# Antibody Fv variants against a phosphomevalonate dehydratase small subunit-like protein

Target, a phosphomevalonate dehydratase small subunit-like domain-containing protein from Bacillota (possibly one domain of it): MSVYKGRAVVEGAIVEGEALVSSMPFGFFGGVNPGTGVVIDRWHDLFEQNMKGKILVYPEGRGSTVGAAIILELARTGCAPKAIMFNASEIITVTGGVLAKKFYDLDLPMLDRFECDITRVIKTGDVVRVDPAEGTVEILSSK

Starting Fv, numbered sequentially along each chain: VH: QITLKESGPTLVKPTQTLTLTCTFSGFSLATGTVIVSWIRQPPGKALEWLASIGFFGLNFYNPSLKSRLTVTKDTSKNQVVLTMTNMDPVDTATYYCARAREVPFEYWGQGTLVTVSS VL: DIQMTQSPSSLSTSVGDRVTITCRASQDIEDNLAWYQQKPGKAPKLLIYDATSLLSGVASRFSGSGSGTDFTFTISSLQPEDVATYFCQQNATLYFTFGQGTKLEIK

Backbone model:
């Protein structure tokens, strides 16, 4: 049974979904088309993958000032992931999640500071349950 | 070469509404993923951020001035427009438009001095 | 609302001297801090972003350091063309705020 403990930096409801995992830092500005949810950074290992409705997992952000606005646009278009997990969060990304709730009433829970490298214990295609209130992620099934 | 240019009146009377336009060249507001901001500077004083508009049209305003400010975008004209109501002599300043993308405000207009006096 | 406080408010020093300007944020902004140079009658010019990253085309004598709440801007050897006012700015949120500025002069 694989349950991993972290910290909720953005609260929200329990969500379940298919994980989309990267071992590379990710930045929303220049990294995703906010109208579709497709990763557009040609050098990223998630290039051409779609984050819409996924549990997005990556080690850390490469934030820019505009990154929070990209997250807001993902919320507006309905193309945001269900949740984000990273080893280390960053203020710009967290701000995007907080404002998505404020402006669009979208829960976009974000968890960080897991006891392990979360990008190595969860794999793309795993179905996971994220519980922000407990600060946990559980692997329900593996591919 | 990306350029921004502010245009509008240089003299307004107290209580009037100021309208300033920022016209962009070298990038498109329709497809560019940018934040465009209005920033003012009273003579000899600090910069004060007024308002921002993102590529999706969601606007952010300085809370102390929010009731007086409106920012809009006309992508067909490649323009951003600031409206500020109930002008007062203390609002005399140079008004800049600026663009942020990968980095903070790398591109600024030249600025336009707006004087508010009777 | 994140307040940005610069020190000193003015500074007069000699060509070739090392110049240090500080900026303090009222809360943790990580490395989301920019430094601008503004010469009289001109728009601000971005020099440094993300606290330490020098914008392409900016002279290597300019540098930035710090994270969290305390930040430092340094000119390793002051040149005559560096006479200007310097501002810090936080971009940790979409509600941008600037420091009050530091006027740098040559005595």
């Amino acid at each position: 049974m694989s349950v991993y403990k972290g910290r909720a930096v953005v609260e929200g409801a329990i969500v379940e979904g298919e994980a989309l995992v990267s071992s590379m830092p990710f930045g929303f500005f220049g990294g995703v088309n906010p109208g579709t949810g497709v990763v557009i950074d040609r050098w990223h290992d998630l290039f051409e993958q779609n984050m819409k409705g996924k549990i997005l997992v990556y080690p850390e952000g490469r934030g820019s000032t505009v990154g929070a606005a990209i997250i807001l646009e993902l919320a507006r278009t309905g193309c945001a992931p269900k949740a984000i997990m990273f080893n280390a969060s960053e203020i710009i990304t967290v701000t995007g999640g907080v404002l998505a709730k404020k402006f669009y009433d979208l829960d976009l829970p974000m968890l960080d500071r897991f006891e392990c490298d979360i990008t190595r214990v969860i794999k793309t295609g795993d179905v996971v349950r994220v519980d922000p209130a407990e600060g946990t992620v559980e692997i329900l099934s593996s591919k | 070469q990306i350029t921004l240019k502010e245009s509008g009146p240089t003299l307004v009377k107290p209580t009037q509404t100021l309208t300033l336009t920022c016209t962009f060249s070298g990038f498109s507001l329709a497809t560019g993923t940018v934040i465009v901001s209005w920033i003012r500077q009273p003579p000899g004083k600090a910069l004060e951020w007024l308002a921002s508009i993102g590529f999706f049209g969601l606007n952010f305003y300085n809370p102390s001035l929010k009731s007086r400010l409106t920012v809009t975008k006309d992508t067909s004209k490649n323009q951003v427009v600031l409206t500020m109501t109930n002008m007062d002599p203390v609002d005399t300043a140079t008004y800049y438009c600026a663009r942020a993308r990968e980095v903070p405000f790398e591109y600024w207009g030249q600025g336009t001095l707006v004087t508010v006096s009777s | 609302d994140i307040q940005m406080t610069q020190s000193p408010s003015s500074l007069s020093t000699s060509v070739g001297d090392r110049v240090t300007i500080t900026c303090r944020a009222s809360q943790d902004i990580e490395d989301n801090l920019a430094w601008y140079q503004q010469k009289p009658g001109k728009a601000p010019k971005l020099l440094i972003y993300d606290a330490t990253s020098l914008l392409s085309g900016v002279a290597s004598r300019f540098s930035g350091s710090g994270s969290g709440t305390d930040f430092t801007f340094t000119i390793s050897s002051l040149q005559p063309e560096d006479v200007a006012t310097y501002f810090c700015q936080q971009n940790a949120t979409l509600y941008f705020t600037f420091g009050q500025g530091t006027k740098l002069e040559i005595k």

All structures and shifts in binding described here were predicted, not measured.

Trial 1. With tyrosine in place of heavy-chain Val34, the predicted hold on the target tightened. Neither residue made steady target contact, so the benefit was probably indirect: heavy-chain Phe60 reached target Leu99, and light-chain Asn91 gained a backbone hydrogen bond to target Thr65. This variant became the parent, the base for further changes.

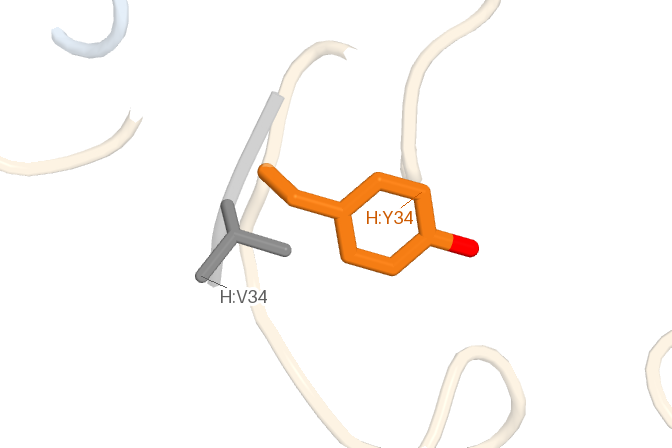
Tyrosine (orange) in place of heavy-chain Val34 (gray), with no target residue (blue in other close-ups) near enough to draw. Throughout, dashed lines are the polar contacts of just the one model drawn; the text follows the consensus of the predictions, so the two can differ.

Trial 2. The variant with methionine in place of light-chain Asn32 showed essentially unchanged predicted binding. Both side chains rested against target Ile92, suggesting that this contact did not need a polar amide. The parent was kept.

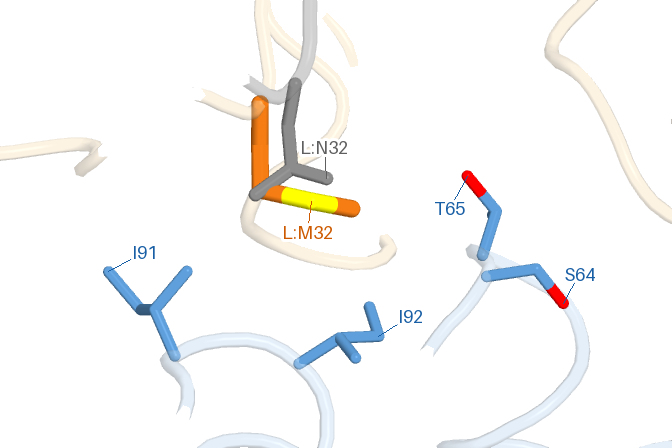
Methionine in place of light-chain Asn32, near target Thr65, Ile91 and Ile92.

Trial 3. For glutamate in place of heavy-chain Thr33 and isoleucine in place of heavy-chain Ala100, the computed outcome was a binder likely tighter than the parent. Threonine had only grazed target Phe29; glutamate packed against it and hydrogen-bonded to the target's Gly30 backbone. Alanine had brushed target Val66, while isoleucine settled against target Thr65. Longer reach plausibly helped at either position, though neither was tested separately. Both changes were carried forward.

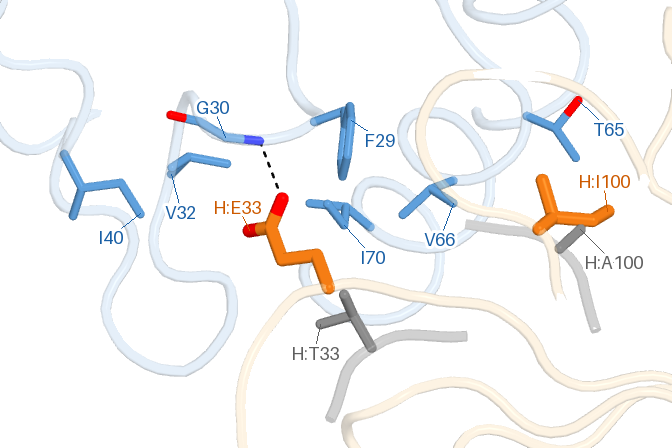
Glutamate and isoleucine in place of heavy-chain Thr33 and Ala100, near target Phe29, Gly30 and Thr65.

Trial 4. With valine in place of heavy-chain Glu33, alanine in place of heavy-chain Leu58 and glutamate in place of light-chain Asn91, the modelled hold loosened. Valine lost the bond to target Gly30, alanine met target Phe103 instead of Leu72, and the new glutamate kept only the backbone bond to target Thr65. Losing two hydrogen bonds may have contributed.

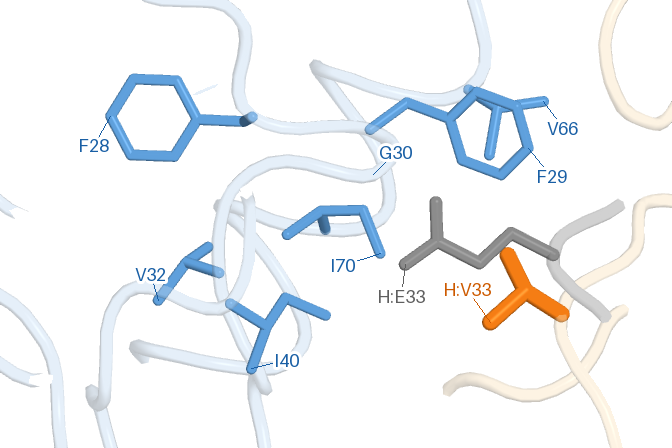
Valine in place of heavy-chain Glu33, near target Phe29, Gly30 and Ile70.

Trial 5. The variant with alanine in place of heavy-chain Glu102 showed about the same predicted binding. Packing against target Phe29 faded to a light touch, while heavy-chain Arg101 gained a backbone hydrogen bond to target Ser64, perhaps compensating. The parent stayed.

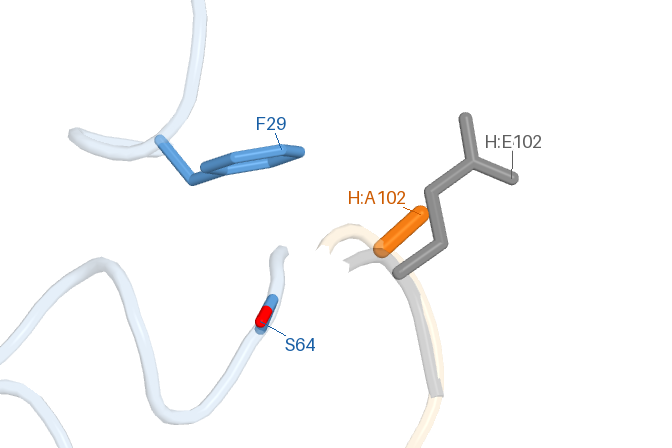
Alanine in place of heavy-chain Glu102, near target Phe29 and Ser64.

Trial 6. For histidine in place of heavy-chain Glu33, leucine in place of light-chain Glu30 and glutamine in place of light-chain Ala92, the prediction was a binder likely far looser than the parent. The original residues had hydrogen-bonded to target Gly30, Ile91 and Thr95, respectively. The variant could not be placed reliably, leaving its contacts unknown.

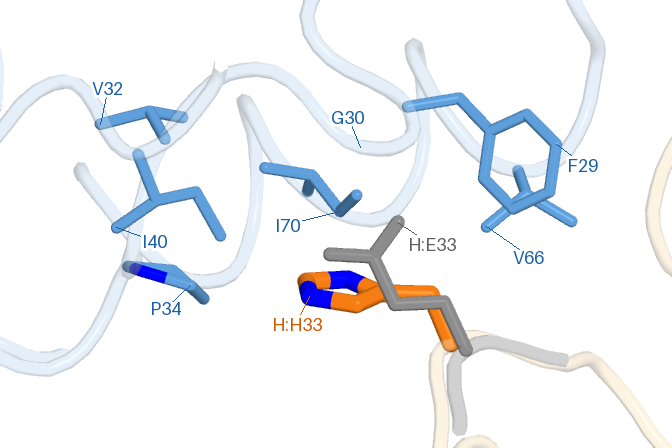
Histidine in place of heavy-chain Glu33, laid onto the parent's pose near target Phe29 and Gly30.

Trial 7. With heavy-chain valine in place of Phe55, tyrosine in place of Leu58 and phenylalanine in place of Arg101, the predicted hold weakened. Tyrosine lay against target Leu72 and Glu73, and the new phenylalanine maintained contact with target Phe29. Valine, however, lost the original ring's contact with target Ile70, possibly leaving that hydrophobic surface poorly covered.

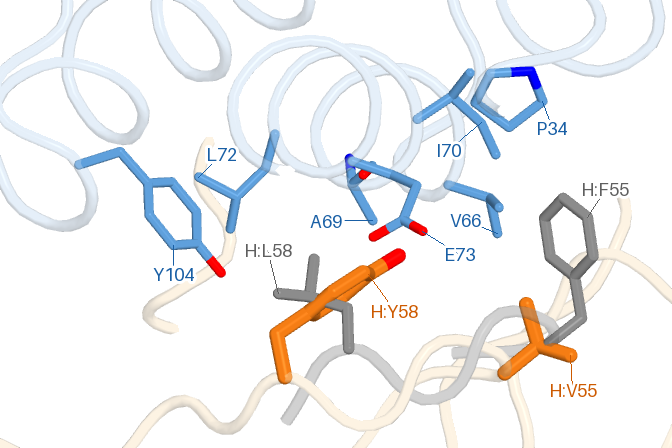
Tyrosine and valine in place of heavy-chain Leu58 and Phe55, near target Ile70, Leu72 and Glu73.

Trial 8. The variant with arginine in place of heavy-chain Tyr34, phenylalanine in place of heavy-chain Ile100 and proline in place of light-chain Tyr95 showed greatly reduced predicted binding. In the parent, Ile100 had contacted target Thr65, and Tyr95 had covered target Leu99 and Phe103. No dependable bound structure emerged, so contacts could not identify the cause.

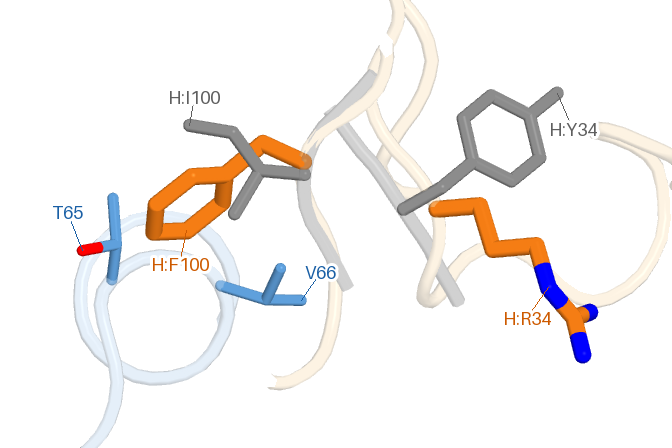
Phenylalanine and arginine in place of heavy-chain Ile100 and Tyr34, laid onto the parent's pose near target Thr65 and Val66.

Trial 9. For asparagine in place of heavy-chain Glu33, glutamine in place of heavy-chain Arg101 and tryptophan in place of light-chain Glu30, the computed outcome was a much looser binder. Both heavy-chain positions still met target Phe29, but the glutamates' hydrogen bonds to the target backbone at Gly30 and Ile91 disappeared, a plausible source of the decline.

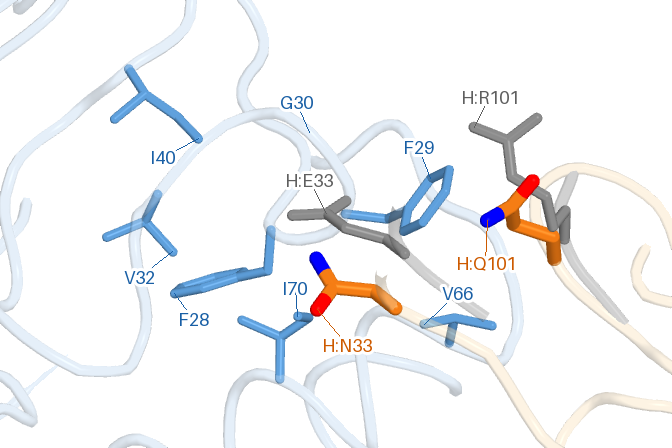
Asparagine and glutamine in place of heavy-chain Glu33 and Arg101, near target Phe29, Gly30 and Ile70.

Trial 10. With valine in place of heavy-chain Glu33, isoleucine in place of light-chain Thr93 and glycine in place of light-chain Tyr95, the modelled hold loosened sharply. Hydrogen bonds to target Gly30 and Thr95 were lost, and isoleucine only skimmed the latter. Glycine, lacking a side chain, gave up the packing against target Leu99 and Phe103. These losses probably added together.

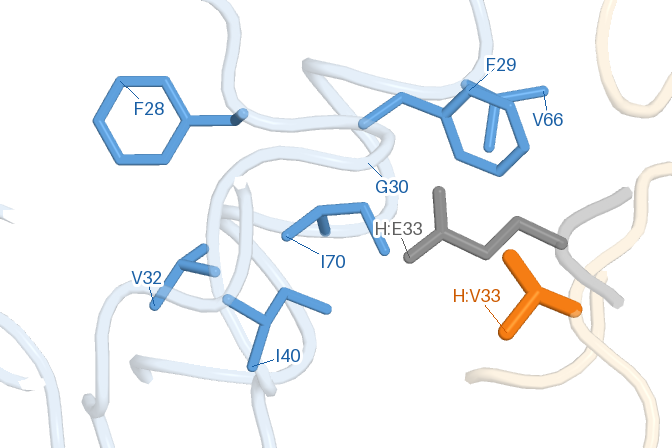
Valine in place of heavy-chain Glu33, near target Phe29, Gly30 and Val66.

Trial 11. The variant with leucine in place of heavy-chain Ile100 showed roughly unchanged predicted binding. Both isomers contacted target Thr65, suggesting that the branch position mattered little. Isoleucine was retained.

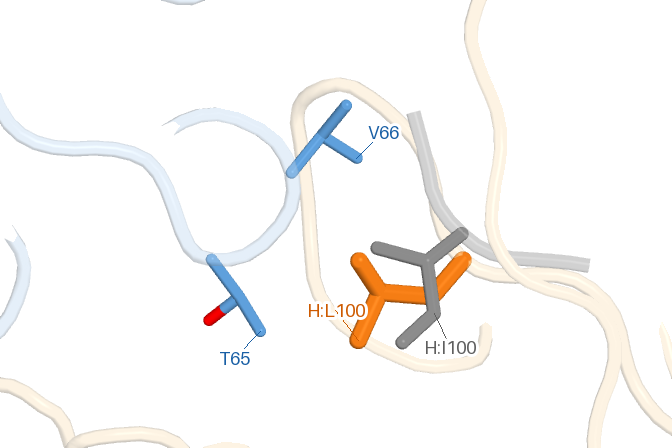
Leucine in place of heavy-chain Ile100, near target Thr65 and Val66.

Trial 12. For heavy-chain leucine in place of Ile35, glutamine in place of Asn59 and leucine in place of Phe60, the prediction was a binder likely tighter than the parent. Ile35 had packed against target Thr65, Val66 and Ala69, whereas Leu35 merely brushed the last two. Position 59 still lacked steady contact, and position 60 still met target Phe103. The contacts did not explain the gain. All three changes entered the parent.

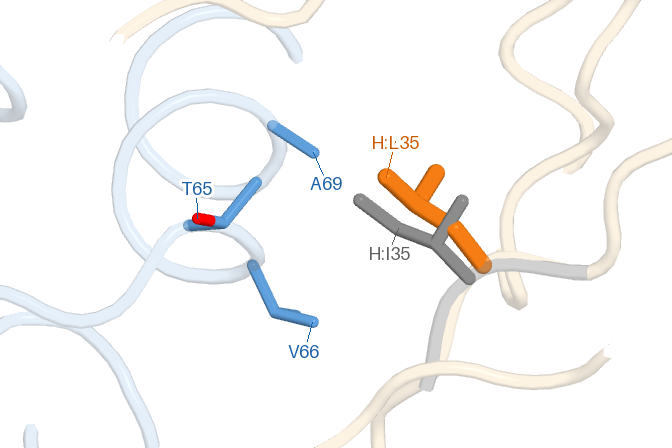
Leucine in place of heavy-chain Ile35, near target Thr65, Val66 and Ala69.

Trial 13. With tryptophan in place of light-chain Glu30, the predicted hold loosened. Tryptophan preserved packing against target Glu90 and Ile91 and removed a close pairing of negative charges, but lost the hydrogen bond to the Ile91 backbone. That bond, which a carboxylate is well suited to accept, apparently outweighed the repulsion.

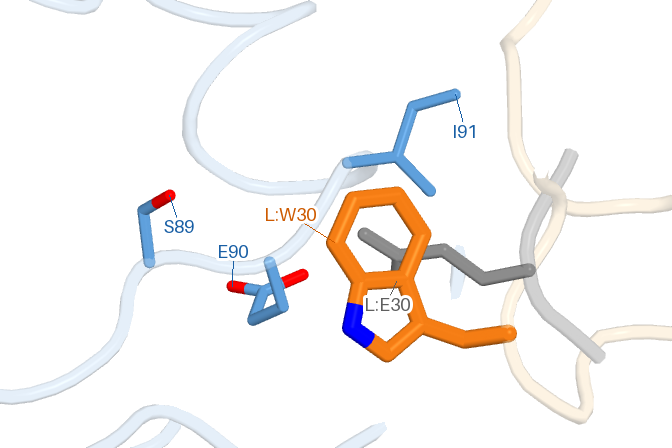
Tryptophan in place of light-chain Glu30, near target Ser89, Glu90 and Ile91.

Trial 14. The variant with lysine in place of heavy-chain Arg101 showed predicted binding on par with the parent. Lysine, also long and positive, kept contact with target Phe29, and losing the backbone hydrogen bond to target Ser64 seemed to cost little. Arginine stayed.

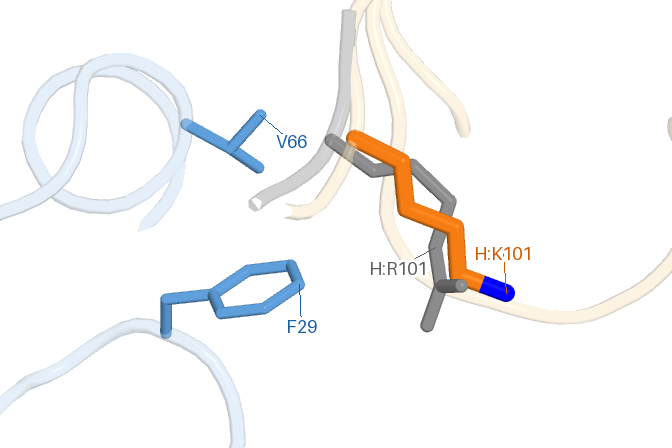
Lysine in place of heavy-chain Arg101, near target Phe29 and Val66.

Trial 15. For heavy-chain valine in place of Glu33 and aspartate in place of Glu102, the computed outcome was a binder likely looser than the parent. Both still contacted target Phe29. The only contact-based clues lay at position 33, where the short, nonpolar valine lost target Ile70 and the bond to target Gly30.

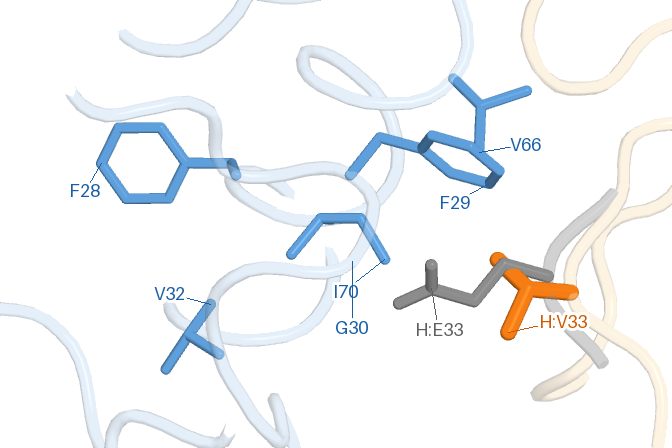
Valine in place of heavy-chain Glu33, near target Phe29, Gly30 and Ile70.

Trial 16. With glycine in place of heavy-chain Glu33 and isoleucine in place of light-chain Thr93, the modelled hold became far weaker. Isoleucine sat more fully against target Thr95, but glycine lost target Ile70 and the Gly30 bond and hardly reached target Phe29. Heavy-chain Phe55 also left target Ile70, perhaps reflecting greater loop flexibility.

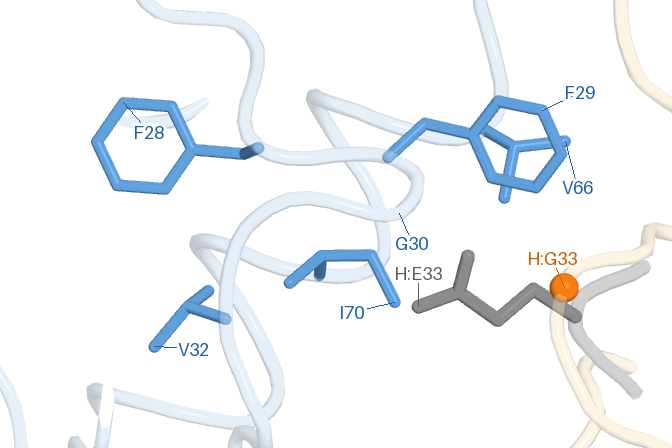
Glycine in place of heavy-chain Glu33, near target Phe29, Gly30 and Val66.

Trial 17. The variant with valine in place of heavy-chain Glu33, tryptophan in place of heavy-chain Phe55 and isoleucine in place of light-chain Thr93 showed reduced predicted binding. Tryptophan reached target Ala69 as well as Ile70, and isoleucine pressed against target Thr95. The extra packing apparently did not offset valine's loss of the bond to target Gly30.

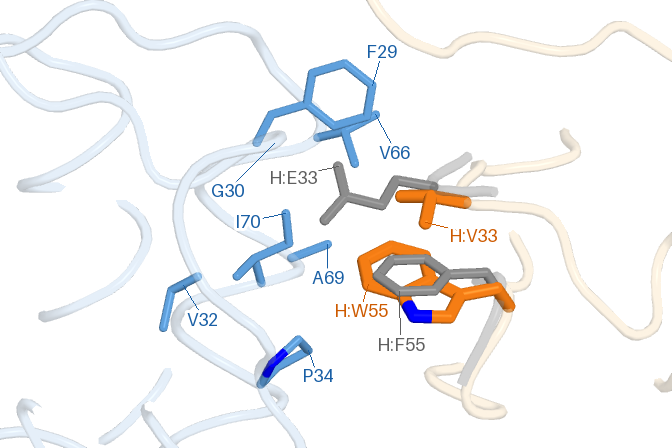
Valine and tryptophan in place of heavy-chain Glu33 and Phe55, near target Gly30, Ala69 and Ile70.

The best design, predicted to bind far better than the start, combined the six heavy-chain changes of trials 1, 3 and 12: VH: QITLKESGPTLVKPTQTLTLTCTFSGFSLATGEYLVSWIRQPPGKALEWLASIGFFGLQLYNPSLKSRLTVTKDTSKNQVVLTMTNMDPVDTATYYCARIREVPFEYWGQGTLVTVSS VL: DIQMTQSPSSLSTSVGDRVTITCRASQDIEDNLAWYQQKPGKAPKLLIYDATSLLSGVASRFSGSGSGTDFTFTISSLQPEDVATYFCQQNATLYFTFGQGTKLEIK

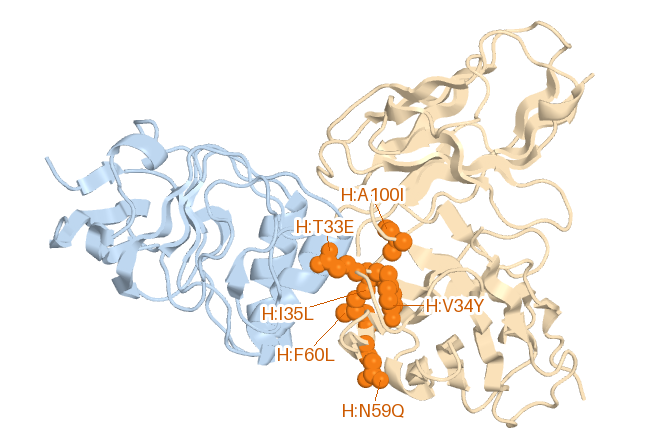
The final complex, with the target pale blue, the binder pale orange and side chains differing from the start as orange spheres.

Overall, the predictions favored glutamates that hydrogen-bonded to the target backbone: heavy-chain Glu33 to target Gly30, and light-chain Glu30 to target Ile91. Every replacement of either accompanied weaker predicted binding, although only Glu30 was changed alone.

Around these, they favored aromatic or sizeable aliphatic side chains: heavy-chain Phe55 against target Ile70, heavy-chain Leu58 and Leu60 against target Phe103, light-chain Leu94 and Tyr95 against target Leu99, and isoleucine or leucine at heavy-chain position 100 against target Thr65, which also hydrogen-bonded to light-chain Asn91. Heavy-chain Tyr34 helped without steady contact, while light-chain position 32 and heavy-chain positions 101 and 102 tolerated the single changes tried. The predictions argued against trading either anchoring glutamate for hydrophobic bulk and, less firmly because other changes came along, against removing the rings of heavy-chain Phe55 or light-chain Tyr95.